The starting design was a 70-residue helical minibinder that sat with its third and fourth helices against a loop-rich face of TsaE, a bacterial tRNA threonylcarbamoyladenosine biosynthesis protein. All the structures and binding effects described here were computed, and none was measured.

Target sequence: MNTSSALPSDPNRRTVETHTADQTIELGRTIGRRLNQRLVLFLYGDLGSGKTAFAQGLARGLGVPDSIAITSPTYTLVNEYPGRLLFCHVDLYRLSEPVDPDEIGLIEIFDQPGIVAVEWPERLHPSDHPPRRLDFFFSPTGDNSRSIRVIAYGLDLADLLKDIPI

Starting binder: MTKEEKRKILREAFKDHYDEGTKRLSKVLDEEEAEKFLDTMMPFAIAGELGIKVFARSVEIYERVAKKKQ

Modelled complex:
Amino acid sequence: MNTSSALPSDPNRRTVETHTADQTIELGRTIGRRLNQRLVLFLYGDLGSGKTAFAQGLARGLGVPDSIAITSPTYTLVNEYPGRLLFCHVDLYRLSEPVDPDEIGLIEIFDQPGIVAVEWPERLHPSDHPPRRLDFFFSPTGDNSRSIRVIAYGLDLADLLKDIPI
Amino acid sequence: MTKEEKRKILREAFKDHYDEGTKRLSKVLDEEEAEKFLDTMMPFAIAGELGIKVFARSVEIYERVAKKKQ
Repeated sequence: MNTSSALPSDPNRRTVETHTADQTIELGRTIGRRLNQRLVLFLYGDLGSGKTAFAQGLARGLGVPDSIAITSPTYTLVNEYPGRLLFCHVDLYRLSEPVDPDEIGLIEIFDQPGIVAVEWPERLHPSDHPPRRLDFFFSPTGDNSRSIRVIAYGLDLADLLKDIPI
Repeated sequence: MTKEEKRKILREAFKDHYDEGTKRLSKVLDEEEAEKFLDTMMPFAIAGELGIKVFARSVEIYERVAKKKQ
């Protein structure tokens, strides 16, 4: 799939268009293959917006074995998977009010080596946002089409998203 | 898969952690929520030590969340 979106160089922001669920999974996989150090990813979007598909791709790109299913952590709250880097998949959906990060152990999770994907990060007070992170905003544009805005804090997107046509 | 079959698989996989954890969960989750939690744990039944770690961590988180809400 070819994207026609061509942006001026912006080291902190990019929008990626996907047109199938497989492309959203592949975006996650490409990013996962490129990550080489601790990073927190916040995944924003409504139910069915592609967050879990992206996280499944991310896990595979990080080397999580195919024998381990990547499932939504809605009820477990935190799923942890082995890979080239440790992958923690967190879902705050079931937690109301501003979440106290100590209740979840988020401070320890954010500080440990590995990659953390947080679904429903708007449950956190902004003062608890890690200063170094990626924010992904998933917006449906069709049945399986998405517009995915990526905003980086404390790092440059250029190498991470290099040559991604979608 | 029946509830009984699922619980047998998870009990075998998580050993002593299963009985302890489900007892602790019963104090902070209703029966429907606890069963959904166990459904989510099924993929981790084959993950060995990692599966036990995920199970135990989730139980601890639920307990902390319940305590702080009081």

On the binder's helix 3, Lys36, Phe37, Thr40 and Met41 gathered around the target's Tyr75 and Thr76. Helix 4 ran from the target strand carrying Glu80, past that same loop, to the target's Glu103 and Ile104. Every mutation below was in the binder, and each design was compared with its parent, the best design up to that point.

With tryptophan in place of Ile61 and asparagine in place of Lys68, both on helix 4, predicted binding was greatly reduced. Ile61 had rested against the target's Leu77 and Ile104, and the indole reached further, to Val78, Val90, Leu92, Leu106 and Ile109. Asn68, however, lost the salt bridge to target Asp100, and the binder's Leu50 came away from target Glu80 and Tyr81. The bulky ring may have shifted the helix, or the missing charge may have mattered more.

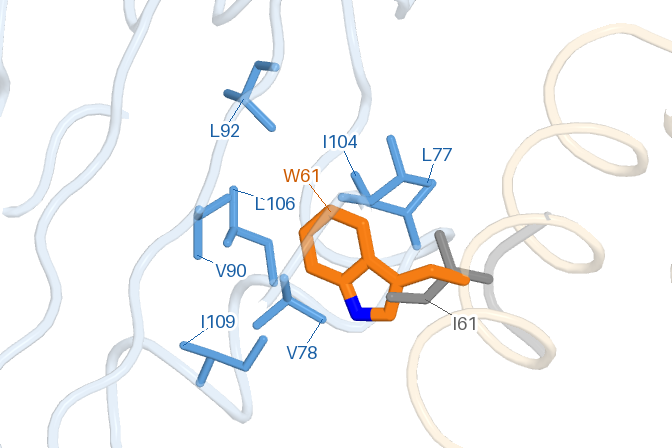
Tryptophan in place of Ile61 near target Leu77, Val78 and Ile104, with the old side chain gray, the new one orange and target residues blue. Only one of the repeated predictions is pictured each time, with dashes for its possible hydrogen bonds; only those that persist from model to model count as bonds in the text.

Isoleucine in place of Val65, on helix 4, was predicted to boost binding. Both side chains leaned on the target's Glu103, so the contacts offered no clear explanation, though the extra carbon may have filled the space more snugly. This design became the parent.

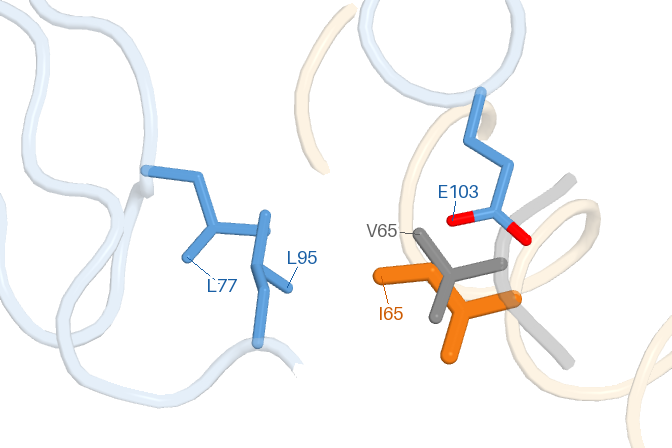
Isoleucine in place of Val65, beside target Leu77, Leu95 and Glu103.

Lysine in place of Arg57 together with leucine in place of Tyr62 was computed to be highly unfavorable, and the binder could no longer be placed reliably. In the parent, Arg57 lay against target Val78 and paired with Glu80. Tyr62 touched target Tyr75 and Leu77 while hydrogen bonding to Arg94 and the Tyr75 backbone. A leucine side chain cannot make those bonds, and lysine lacks arginine's broad guanidinium group, so either mutation could have been responsible.

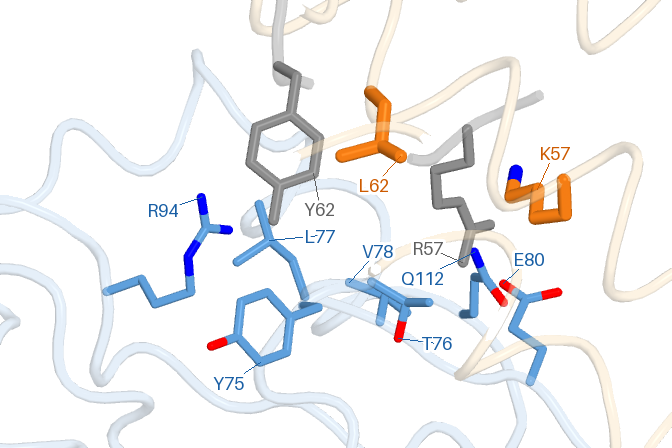
Leucine in place of Tyr62 and lysine in place of Arg57, with target Tyr75, Leu77, Val78, Glu80 and Arg94.

A design with glutamine in place of Leu50 and, again, lysine in place of Arg57 came out far behind in the prediction. Leu50, early in helix 4, had covered the target's Glu80, Tyr81 and Pro82, whereas the more polar glutamine kept only Pro82. Lys57 found no consistent partner, which suggested that a positive charge alone was not enough to hold the salt bridge to target Glu80.

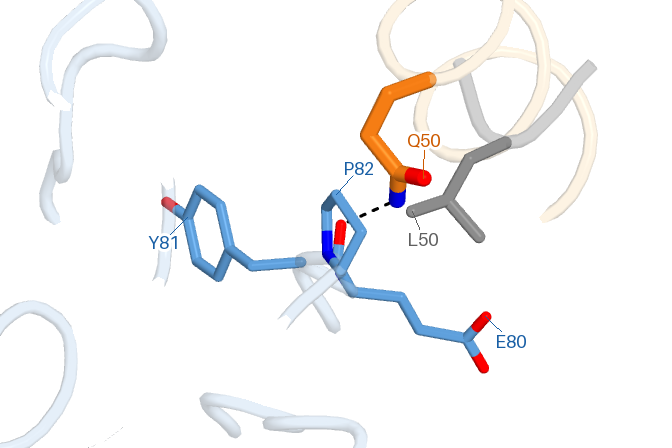
Glutamine in place of Leu50, next to target Glu80, Tyr81 and Pro82.

With glutamate in place of Thr40 and valine in place of Met41, both on helix 3, the modelled interface improved. Thr40 had touched only the target's Thr76. Glu40 lay along target Pro73, Thr74 and Tyr75, hydrogen bonding to the backbone from Thr74 through Thr76 and to the Thr76 side chain. A carboxylate is well suited to accepting bonds from a run of backbone NH groups, and that was the likely source of the gain, since Val41 only grazed target Thr76. Both mutations were carried forward.

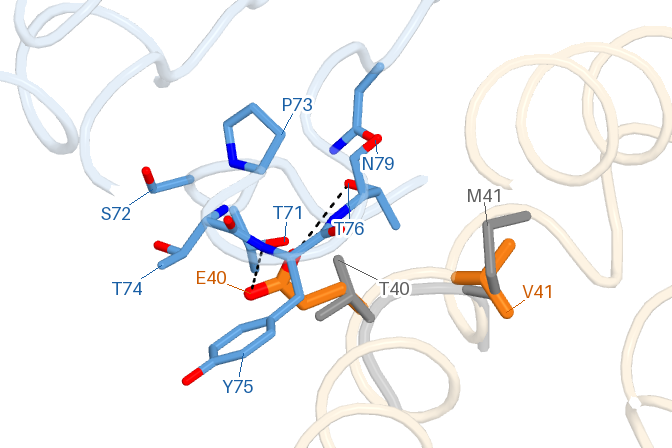
Glutamate in place of Thr40 and valine in place of Met41, along the target loop from Thr71 to Thr76.

Isoleucine in place of Phe37 plus methionine in place of Ile65 was predicted to diminish binding sharply, leaving no trustworthy bound structure. The Phe37 ring had covered target Tyr75 and Thr76, while Ile65 met target Glu103. Losing a flat aromatic face on one helix and adding a flexible chain on the other could each have loosened the fit.

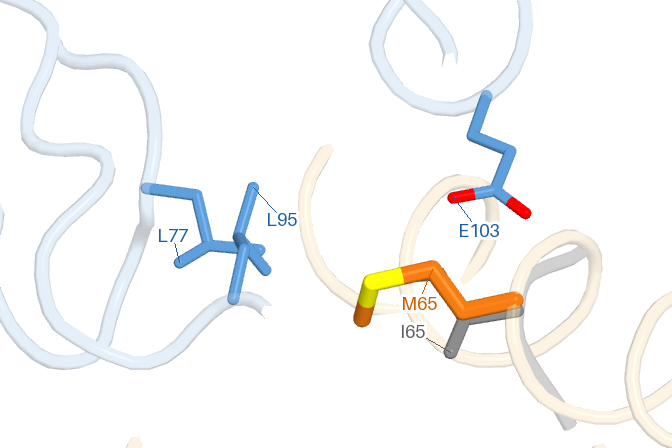
Methionine in place of Ile65, near target Leu77, Leu95 and Glu103.

Leucine in place of Ala47 was computed to be strongly unfavorable on its own. The alanine sat in the loop between helices 3 and 4 and only brushed the target's Ile68. The mutant had no dependable placement to inspect, but a larger side chain may have crowded the target or distorted the binder's turn.

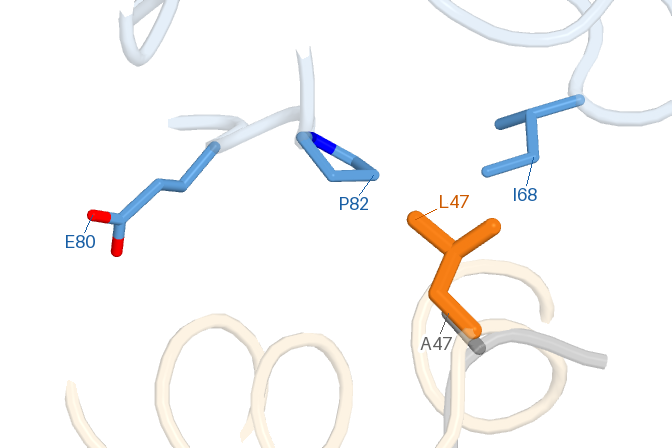
Leucine in place of Ala47, laid onto the parent's pose, with target Ile68, Glu80 and Pro82.

With histidine in place of Phe44 and arginine in place of Val54, the modelled interface deteriorated severely and the binding mode became uncertain. Phe44 had rested on the target's Asn79 and Tyr81, and Val54 on its Asn79 and Glu80. Arginine near a glutamate might look attractive, but both mutations put polar groups where the two helices had presented nonpolar surface to the strand, which probably spoiled the packing.

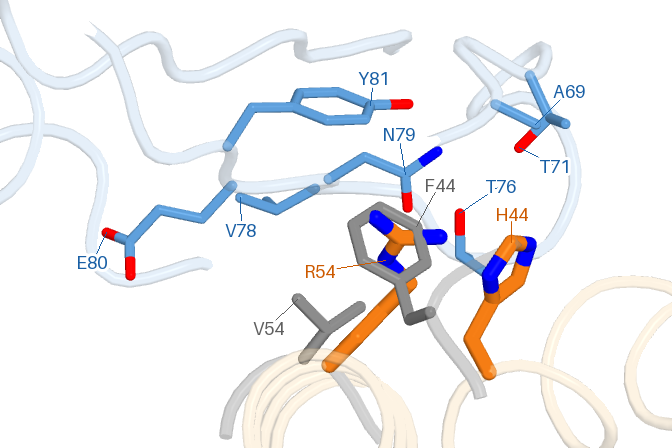
Arginine in place of Val54 and histidine in place of Phe44, by target Asn79, Glu80 and Tyr81.

Methionine in place of Val41, combined with serine in place of Ala47, came out ahead in the prediction. Met41 restored the starting design's contact with target Thr76, Ser47 skimmed target Ile68 much as alanine had, and the binder's Val54 lost touch with target Asn79. Methionine generally suits a helix better than valine does, and serine often suits a turn, but their contributions could not be separated here. The new parent carried both.

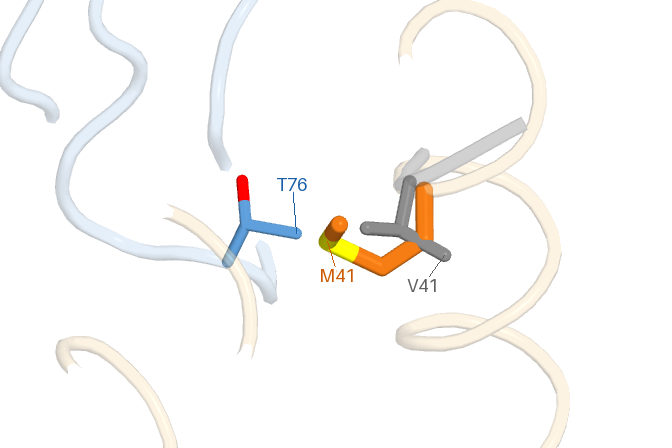
Methionine in place of Val41, beside target Thr76.

For arginine in place of Lys53 and arginine in place of Tyr62, predicted binding was greatly reduced, and no convincing complex emerged. Lys53 had formed a salt bridge with target Glu80, which arginine could in principle keep. Position 62 was the likelier problem, because the mutation removed the ring lying on target Tyr75 and Leu77 and introduced a positive charge near target Arg94.

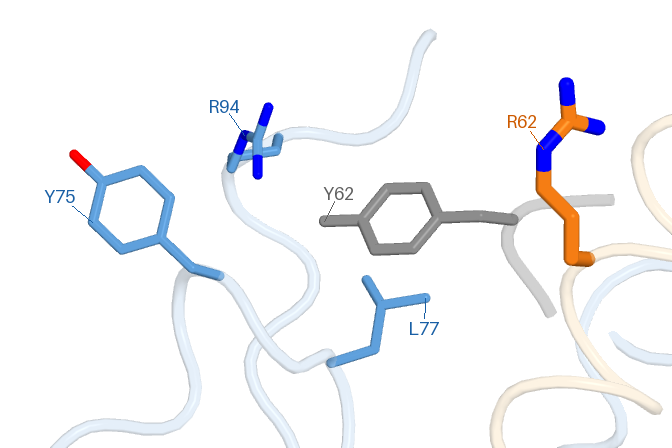
Arginine in place of Tyr62, with target Tyr75, Leu77 and Arg94.

Tryptophan in place of Lys36 along with tyrosine in place of Ile61 fell far behind in the prediction, without a well-defined position on the target. Lys36 had lain against target Tyr75, and Ile61 had nestled among target Leu77, Val78 and Ile104. As with the earlier tryptophan, an aromatic ring at position 61 may have been too bulky, although both designs carried a second mutation.

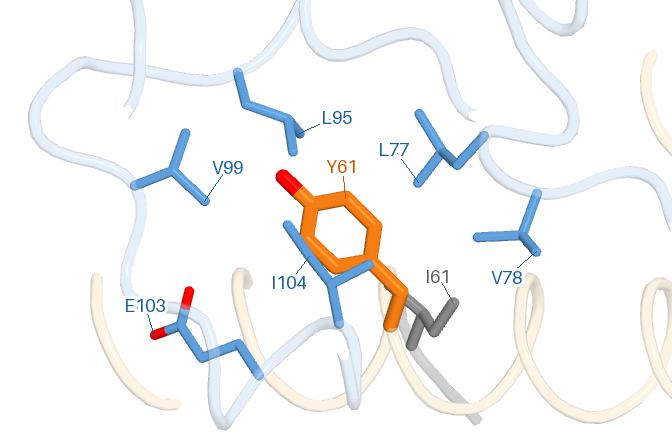
Tyrosine in place of Ile61, laid onto the parent's pose, among target Leu77, Val78 and Ile104.

Tyrosine in place of Phe37 with arginine in place of Glu40 was predicted to diminish binding. Tyr37 kept the ring's contacts with target Tyr75 and Thr76, but Arg40 merely rested on Tyr75 and made none of the glutamate's hydrogen bonds. The binder's Glu33, Ser58 and Tyr62 also lost packing against that loop. Replacing a hydrogen bond acceptor with a donor at position 40 seemed the more probable cause.

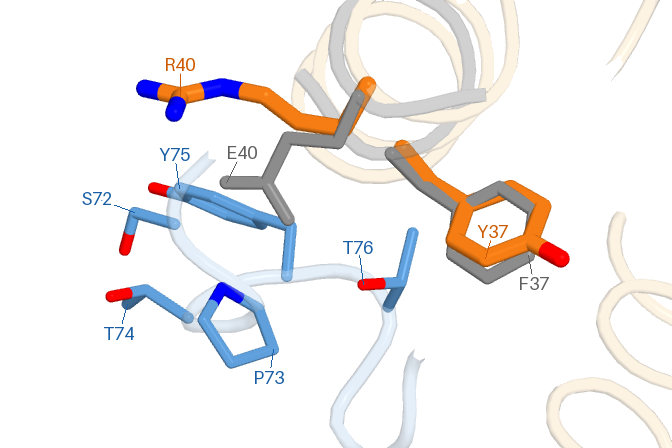
Arginine in place of Glu40 and tyrosine in place of Phe37, along target Ser72 to Thr76.

With asparagine in place of Glu40 and leucine in place of Phe44, the modelled interface deteriorated. The shorter, neutral Asn40 held on only to target Tyr75, through packing and a backbone hydrogen bond. Leu44 lost target Tyr81 and scarcely reached Ala69 and Asn79. Nearby, the binder's Pro43 traded target Ala69 for Thr71, so helix 3 may have settled differently.

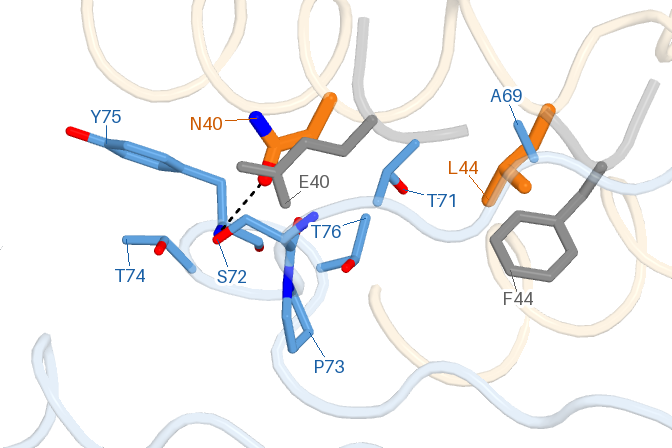
Asparagine in place of Glu40 and leucine in place of Phe44, with target Ala69 and Thr71 to Thr76.

Tyrosine in place of Lys53 left predicted binding essentially unchanged. The salt bridge to target Glu80 disappeared, and the ring made only glancing contact there. That bridge appeared dispensable, perhaps because the binder's Arg57 paired with the same glutamate. The parent kept its lysine.

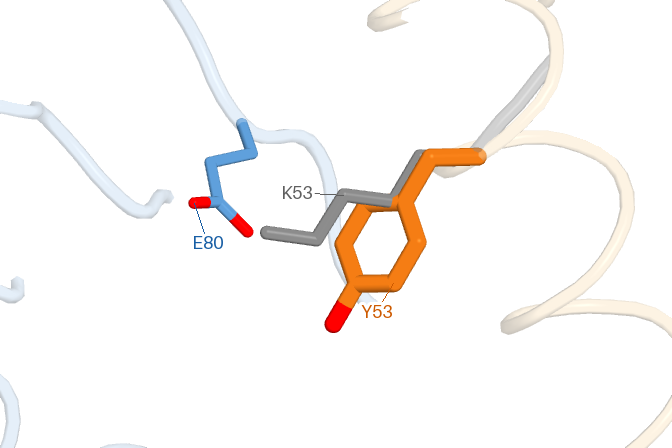
Tyrosine in place of Lys53, beside target Glu80.

Serine in place of Met41 was computed to be roughly neutral. It hardly reached target Thr76, where methionine had made full contact, so that packing evidently counted for little. The earlier gain from Met41 and Ser47 may therefore have owed more to removing valine or to changing the turn. The parent stayed as it was.

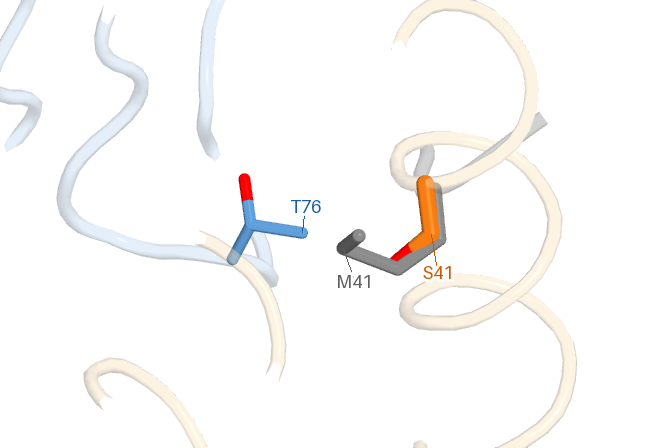
Serine in place of Met41, next to target Thr76.

Threonine in place of Glu40 came out behind in the prediction. This return to the starting residue left only a contact with target Thr76 and removed the position's hydrogen bonds to the loop, while several other contacts rearranged. As a lone mutation, it gave the clearest evidence that the glutamate itself improved predicted binding.

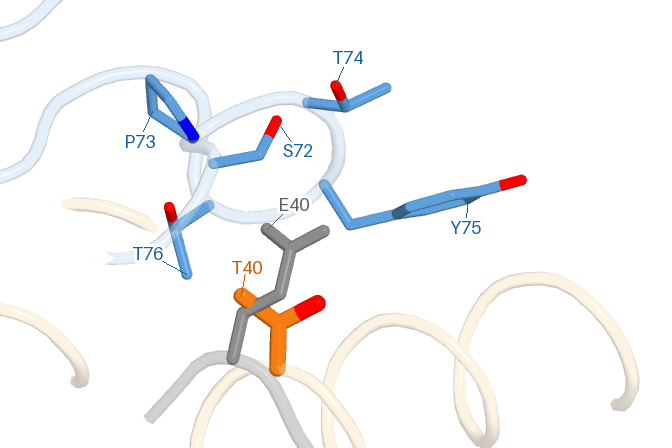
Threonine in place of Glu40, along target Ser72 to Thr76.

The best design overall had glutamate in place of Thr40, serine in place of Ala47 and isoleucine in place of Val65. It came out far ahead of the start in the prediction, and its interface was modelled with confidence.

Final binder: MTKEEKRKILREAFKDHYDEGTKRLSKVLDEEEAEKFLDEMMPFAISGELGIKVFARSVEIYERIAKKKQ

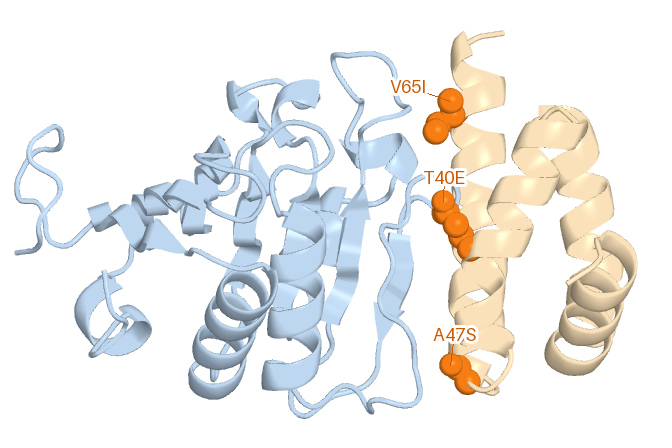
The whole final complex, with the target pale blue, the binder pale orange and the side chains that differ from the start as orange spheres.

Taken together, the predictions favored a binder that gripped the target's Pro73 to Leu77 loop with both helices. The best-supported preference was glutamate at binder position 40, accepting hydrogen bonds from the loop backbone, since designs with threonine, asparagine or arginine there all fell behind. Isoleucine was also preferred to valine at 65. Evidence from paired mutations, which was less certain, supported keeping the binder's aromatic Phe37, Phe44 and Tyr62, its aliphatic Leu50, Val54 and Ile61, and Arg57 opposite target Glu80, with Lys68 possibly useful opposite target Asp100.

Binder position 47 did best with a small residue, while 41 tolerated serine and 53 tolerated tyrosine. The predictions argued against bulk in the turn at 47 and, more tentatively, against large rings at 61, polar replacements at 44, 50 and 54, and a positive charge at 40 or 62.